Biochemist: The target is a retrotransposon gag domain-containing protein from Dreissena polymorpha.

Target sequence: MANSDDEEVFIMNRGQGDDIREQPKSSSDDERSILSGGDVPHLFRRRPARPCSTVFMKPEVYNGDGDWEVYLNHFELCAELGNWGPREKVLTLAASLRGQAQLYYVTLSRAERDFYLVLIQMLGQRFGRARQHPLWMSRLEGRKRSPEESFANLADDLKCMTQRAYPDFGNQAQEMLALNQFYKSISPALKFKCISEGCQSVTQAVALVEMYEGVVDGGAKRKASVYVVDN

Starting minibinder: SEELRRLIARFLADGSGDEDEYRRAIKEIGDMIDRGLSTDEVLDILSDFMDQAFEERDREAEEALDRLGEYFQQYKKARAAFDNN

Co-folded model of the target and the binder:
């Protein structure tokens, strides 16, 4: 029994649903004899061949780094404006892939490439938000301060990575997560200073760390900051 | 496999816009798979028809074939997950 009629792919067909519902039940040529099934001509001659429109918007490229769901929405708007069928969507989407998305595409089977509904499922499984959250969580945990990287750049990157890893957390929770990761890149003495000063954001911690390294004495604190230097 | 090709061609000719014919096509193809037809062969043949539908610019056939391809690809994945259990 078919059980996938209610899937998300149905939405794309509904976006072009005029094609199905608009097909007049009887205004096509040859409606009497061909639809009976007694004669089985090559059905492809019943529909007029129409050339692809060249007035549609050209979709942007996708390299795998951006939000897949946002890109797919953009792509499907272009397809709607161009009134594309499934095969035009497959070819145009494939031609728009770059980088890791293109590399992934070439690993797909014929069936996974040839059916639009399958292709977008495969790309969504690989690049969709549910796939990216664990990857960003792992990247966040492994983030270390690079040699010569400023604390401000590290803090900005940690805030971005935390937002990508935990997008459903509120701003305060995200800030605490970023701050916790930031503390792993500074000496215990500096961490103690940040905590005792009541830091509640990575921005506050950067300001304190830069002040104490510039004022107190980097020499003794740099020895204690071995975690920062051994990145 | 010739039987499958005739089934698909007849479905596209007579029933590509009809939900009852779509469900019947799924059942008949499923019965062939139950009798030993490879799902990969089904998908390959559906891809051949998609190429032809595109050459003919038959939008309705393309839509129907896209639905069939999705269905049998999902069937293949479900079967693989079950067999690996």
């Amino acid at each position: 029994m078919a059980n996938s009629d209610d899937e998300e792919v149905f939405i794309m067909n509904r976006g072009q649903g005029d094609d199905i519902r608009e097909q007049p039940k009887s205004s096509s040529d040859d409606e009497r004899s061909i639809l009976s099934g007694g004669d089985v001509p090559h059905l492809f001659r019943r529909r007029p061949a129409r050339p692809c429109s060249t007035v549609f918007m050209k979709p942007e490229v996708y390299n795998g780094d951006g939000d897949w769901e946002v890109y797919l929405n953009h792509f499907e708007l272009c397809a709607e404006l161009g009134n594309w069928g499934p095969r035009e969507k497959v070819l145009t989407l494939a031609a728009s892939l770059r980088g890791q998305a293109q590399l992934y595409y070439v690993t797909l089977s014929r069936a996974e490439r040839d059916f639009y509904l399958v292709l977008i499922q495969m790309l969504g499984q690989r690049f969709g938000r549910a796939r990216q959250h664990p990857l960003w969580m792992s990247r966040l945990e492994g983030r270390k301060r690079s040699p010569e990287e400023s604390f401000a750049n590290l803090a900005d990157d940690l805030k971005c990575m935390t937002q990508r890893a935990y997008p459903d957390f509120g701003n305060q929770a995200q800030e605490m997560l970023a701050l916790n990761q930031f503390y792993k890149s500074i000496s215990p003495a500096l961490k103690f200073k940040c905590i005792s000063e009541g830091c509640q954001s990575v921005t506050q911690a950067v300001a304190l760390v830069e002040m104490y390294e510039g004022v107190v004495d980097g020499g003794a604190k740099r020895k204690a900051s071995v975690y920062v230097v051994d990145n | 496999s010739e039987e499958l090709r005739r089934l698909i061609a007849r479905f596209l000719a007579d029933g590509s816009g009809d939900e009852d014919e779509y469900r019947r096509a799924i059942k008949e193809i499923g019965d062939m798979i139950d009798r030993g037809l490879s799902t990969d062969e089904v998908l390959d043949i559906l891809s051949d028809f998609m190429d032809q539908a595109f050459e003919e610019r038959d939008r309705e056939a393309e839509e129907a074939l896209d639905r069939l391809g999705e269905y049998f690809q999902q069937y293949k994945k479900a079967r693989a997950a079950f067999d690996n259990n």

All structures and binding effects here are computed predictions, not measurements.

What does E62→L/Q74→F do in the binder's helix 4?

Structural biologist: It scores far below the starting design. Binder E62 lay against target P86 and hydrogen-bonded to the R87 backbone, while binder Q74 only grazed target Q121. Leucine's side chain cannot form that bond, which may matter, but the candidate has no reliable pose to inspect.

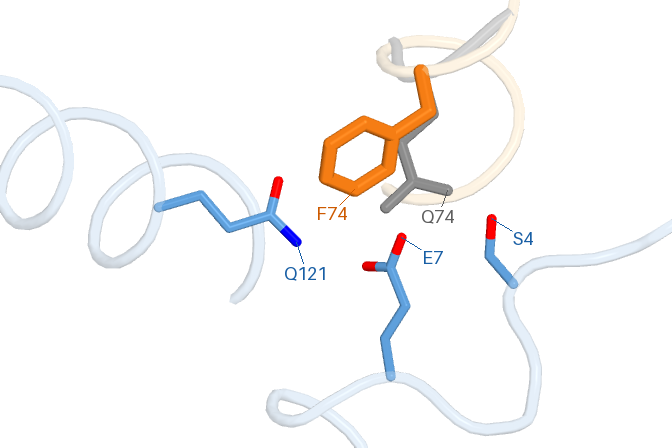
Q74→F near target S4, E7 and Q121, with the old side chain gray, the new one orange and target residues blue. These views use one predicted model apiece and draw its polar contacts as dashes; the text counts only contacts that most of the models share.

Biochemist: What about E70→L/Q73→H, in the same helix?

Structural biologist: This scores above the start and becomes the template, the design that mutations build on. Binder L70 gives up glutamate's hydrogen bond to target Q121 but covers V118 as well as L117. Binder H73 keeps target V118 and adds E112. As the pose shifts, binder R67 meets target L117, and binder S47 loses target R110 and D114. Leucine plausibly suits this hydrophobic patch, though either mutation could be responsible.

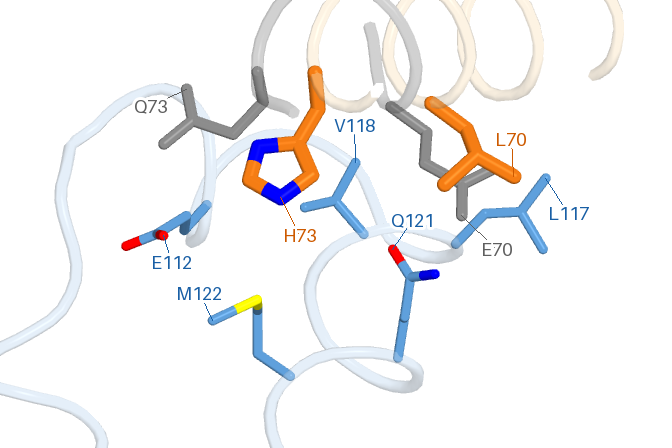
E70→L/Q73→H with target E112, L117, V118, Q121 and M122.

Biochemist: And F54→H/R59→E, in helices 3 and 4?

Structural biologist: That scores below the template. Binder F54 rested on target R87 and E88; histidine retains only R87, in a different pose. Binder R59 hydrogen-bonded to target N83, whereas glutamate bonds to the G85 backbone. The smaller ring or the lost N83 bonds could explain the drop.

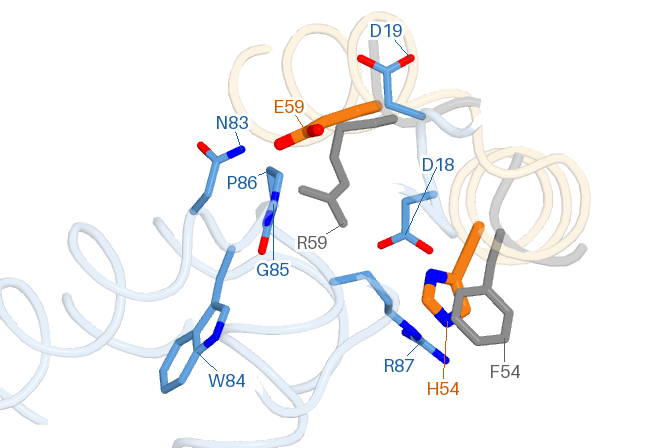
F54→H/R59→E with target N83, W84, G85, P86 and R87.

Biochemist: How does D66→V/G69→E fare in helix 4?

Structural biologist: Far below the template, with no dependable placement. Binder D66 nestled among target P86, F115, Y116 and L117, hydrogen-bonding to the backbone of the last two. Valine's side chain cannot accept those bonds. Glutamate may also crowd the spot where binder G69 skimmed target F115 and V118.

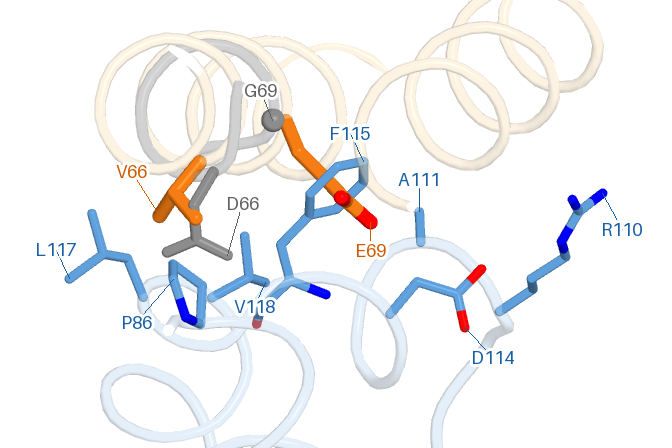
D66→V/G69→E near target P86, F115, L117 and V118.

Biochemist: What happens with L65→M/D66→M?

Structural biologist: The pair scores far below the template and docks differently. Binder position 65 only brushes target F115 either way. Binder M66 still touches target F115, Y116 and L117 but loses P86 and the backbone hydrogen bonds, suggesting that packing cannot replace aspartate's polar anchoring.

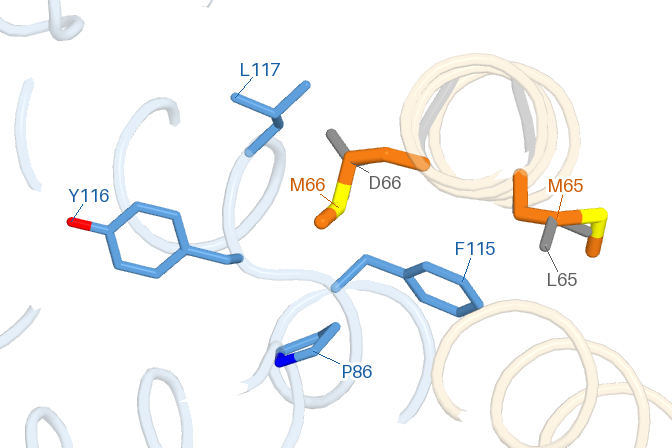
L65→M/D66→M with target P86, F115, Y116 and L117.

Biochemist: And R59→K/L65→E?

Structural biologist: It scores far below the template, and its pose is uncertain. Lysine keeps the charge but may not reproduce arginine's hydrogen bonds to target N83. Binder E65 also puts a charge where leucine bordered target F115, so either could hurt.

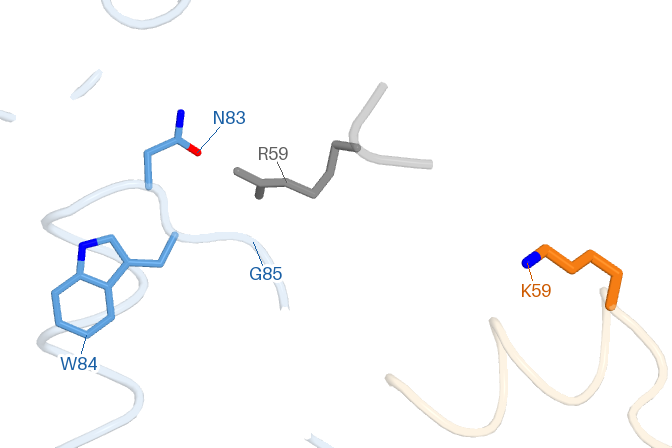
R59→K near target N83, W84 and G85.

Biochemist: What comes of R59→N/D66→L?

Structural biologist: This candidate lands far below the template, without a trustworthy pose. Asparagine may be too short to reach target N83, and leucine lacks the carboxylate that held the target's Y116 and L117 backbone.

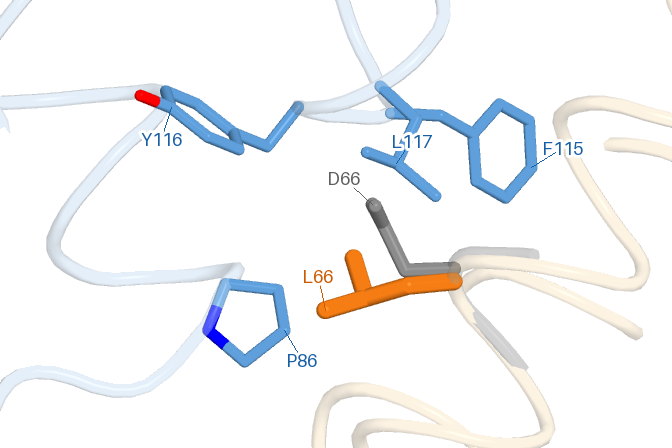
D66→L near target P86, F115, Y116 and L117.

Biochemist: How about R59→F/G69→I?

Structural biologist: It scores far below the template. In a different pose, binder F59 lies against target R50 and G85 without the N83 hydrogen bonds, and binder I69 presses on target F115. The added packing apparently fails to compensate, or the bulk itself displaces the helix.

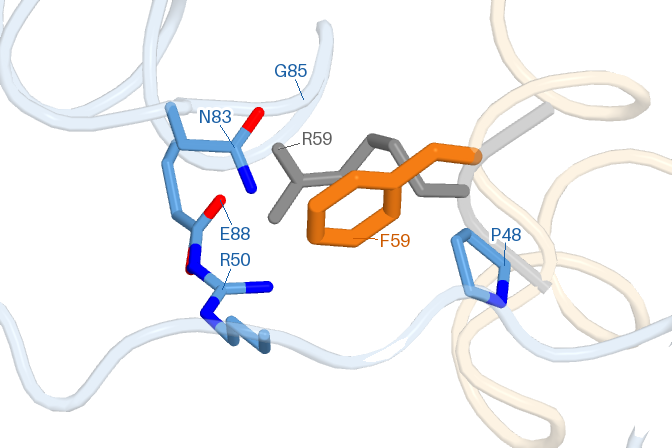
R59→F with target P48, R50, N83, G85 and E88.

Biochemist: What about L46→Y/K76→E, in helices 3 and 4?

Structural biologist: That falls below the template. Binder Y46 sits on target F115 as leucine did, while position 76 loses its faint touch on target A111. The pose shifts and binder M50 gains target F115. These contacts don't clearly explain the decline.

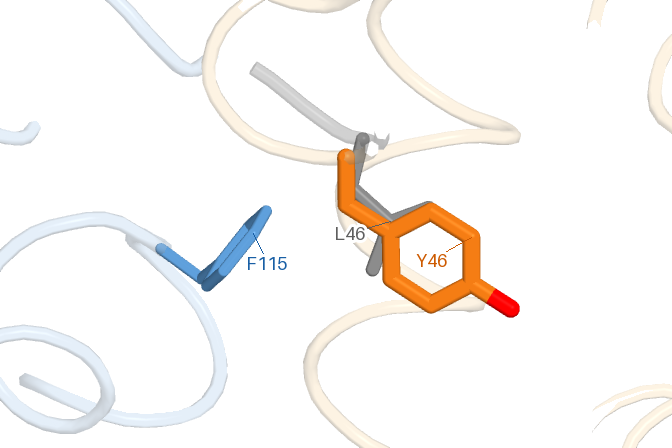
L46→Y beside target F115.

Biochemist: And D44→E/E62→S, across the same helices?

Structural biologist: It scores about level with the template, which stays. Binder E44 loses aspartate's salt bridge to target R110, while binder S62 still touches target P86. With a shift in pose, binder S47 hydrogen-bonds to target D114 and binder M50 meets target F115, perhaps offsetting the loss.

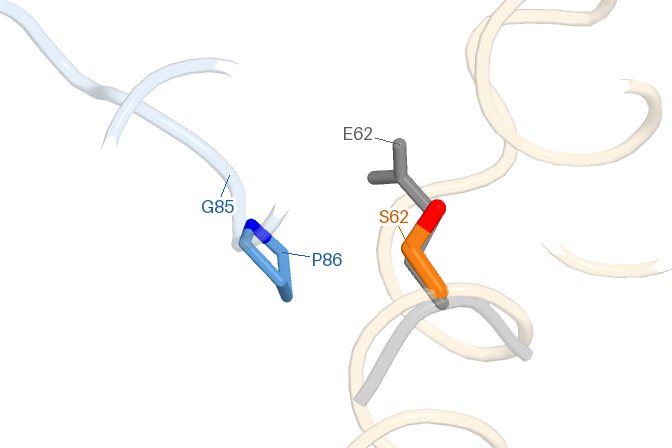
E62→S beside target G85 and P86.

Biochemist: What does L43→G/R67→Q do, also in helices 3 and 4?

Structural biologist: It scores above the template and replaces it. Binder L43 leaned on target R110, A111 and F115, whereas glycine only grazes A111. Binder Q67 likewise keeps little of arginine's contact with target L117. However, the pose shifts, and binder S47 regains target R110 and D114, including the D114 hydrogen bond. Less bulk may let helix 3 settle better, although neither mutation is tested alone.

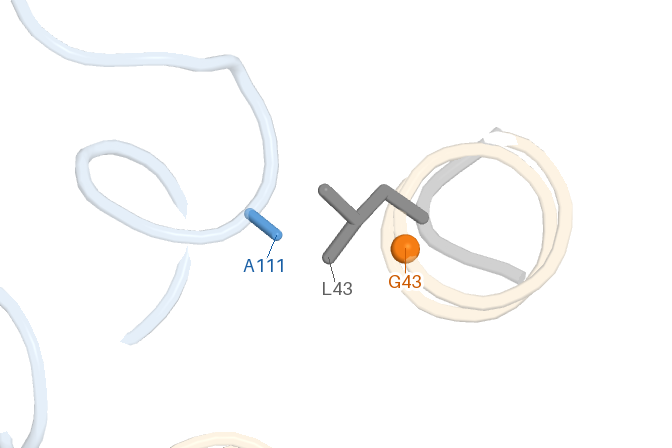
L43→G beside target A111.

Biochemist: How does R57→G/A64→L fare, in a loop and helix 4?

Structural biologist: About even with the template, so it isn't kept. Glycine removes a positive charge near target R21, and binder position 64 has no lasting contact either way. The shifted pose adds packing on target A173, M176 and Q200, but binder H73 loses the hydrogen bond it has to target Q121 in the template. These effects may cancel.

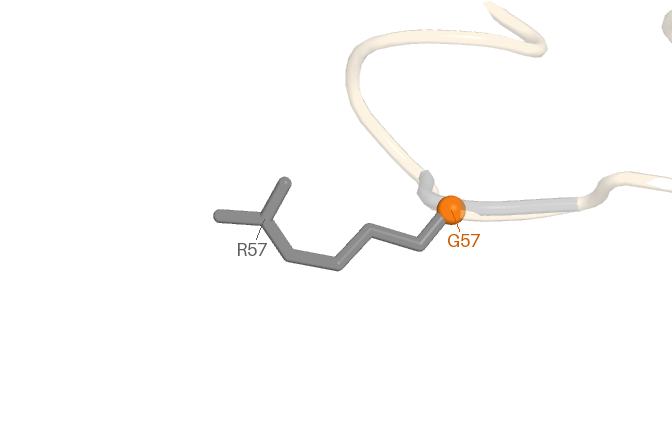
R57→G, with no target residue close enough to draw.

Biochemist: And R57→K/G69→K?

Structural biologist: That scores far below the template and cannot be placed reliably. Binder K57 preserves the positive charge that lay near target R21, so I suspect position 69 more. Every candidate replacing that glycine drops sharply, though always alongside another mutation.

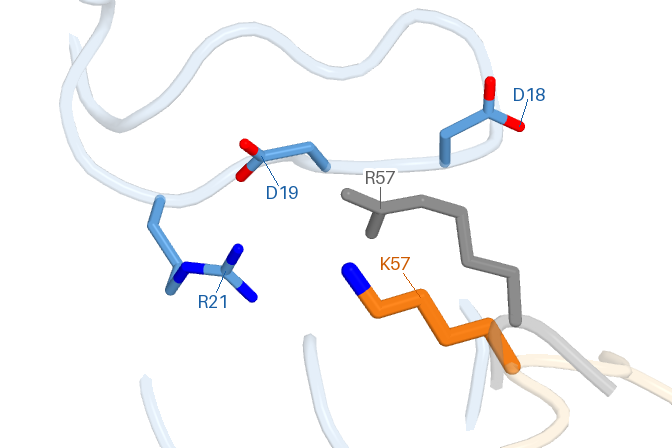
R57→K near target D18, D19 and R21.

Biochemist: What happens with S47→W/D51→W in helix 3?

Structural biologist: The pair scores below the template. Binder W47 still touches target R110 and D114 but lacks serine's hydrogen bond. Binder W51 rests on target R87, forfeiting salt bridges to R87 and R110. The shifted pose also breaks binder D48's bridge to target R110 and binder E62's bond to the target R87 backbone. Large aromatic rings seem a poor exchange on this charged surface.

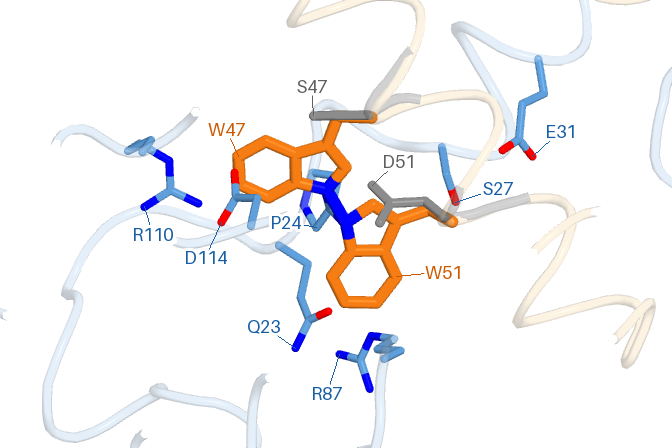
S47→W/D51→W with target residues including R87, R110 and D114.

Biochemist: What about E28→R/H73→E, in helices 2 and 4?

Structural biologist: It comes in far below the template, with no convincing pose. Binder E28 had no stable target contact, while H73 touched target V118 and hydrogen-bonded to Q121. Glutamate might disrupt those contacts or repel target E112, though an indirect effect of binder R28 remains possible.

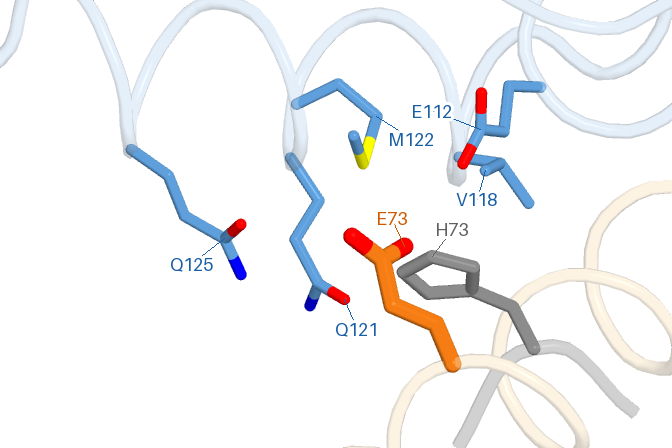
H73→E near target E112, V118, Q121, M122 and Q125.

Biochemist: Which design is best overall?

Structural biologist: The one carrying L43→G/R67→Q/E70→L/Q73→H. It scores far above the start, with a confidently predicted interface.

Final sequence: SEELRRLIARFLADGSGDEDEYRRAIKEIGDMIDRGLSTDEVGDILSDFMDQAFEERDREAEEALDQLGLYFHQYKKARAAFDNN

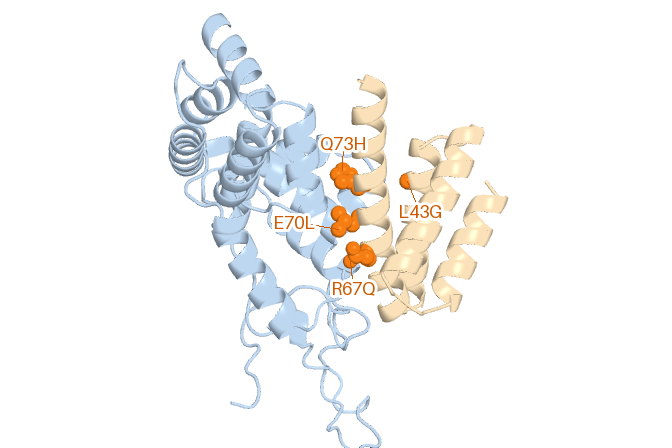
The final complex, with the target pale blue, the binder pale orange and side chains that differ from the start as orange spheres.

Biochemist: What does this target want from a binder?

Structural biologist: On binder helix 4, the predictions favor polar anchors: aspartate at 66 for the target's Y116 and L117 backbone, and arginine at 59 for target N83 and W84. Binder E62 and E63 lie against target P86. Further along, they favor leucine at 70 on target L117 and V118, paired with histidine at 73 reaching target Q121.

On helix 3, they favor acidic residues at 44, 48 and 51 facing target R110, with 51 also bridging to target R87, and a small hydrogen-bonding serine at 47 for target D114. Hydrophobic binder L46 and M50 cover target F115, while binder F54 meets target R87 and L91. Glycine at 43 and glutamine at 67 are favored together.

The predictions argue against replacing binder D66 or R59, enlarging G69, putting tryptophans at 47 and 51, or making 73 acidic, although each warning rests on paired mutations.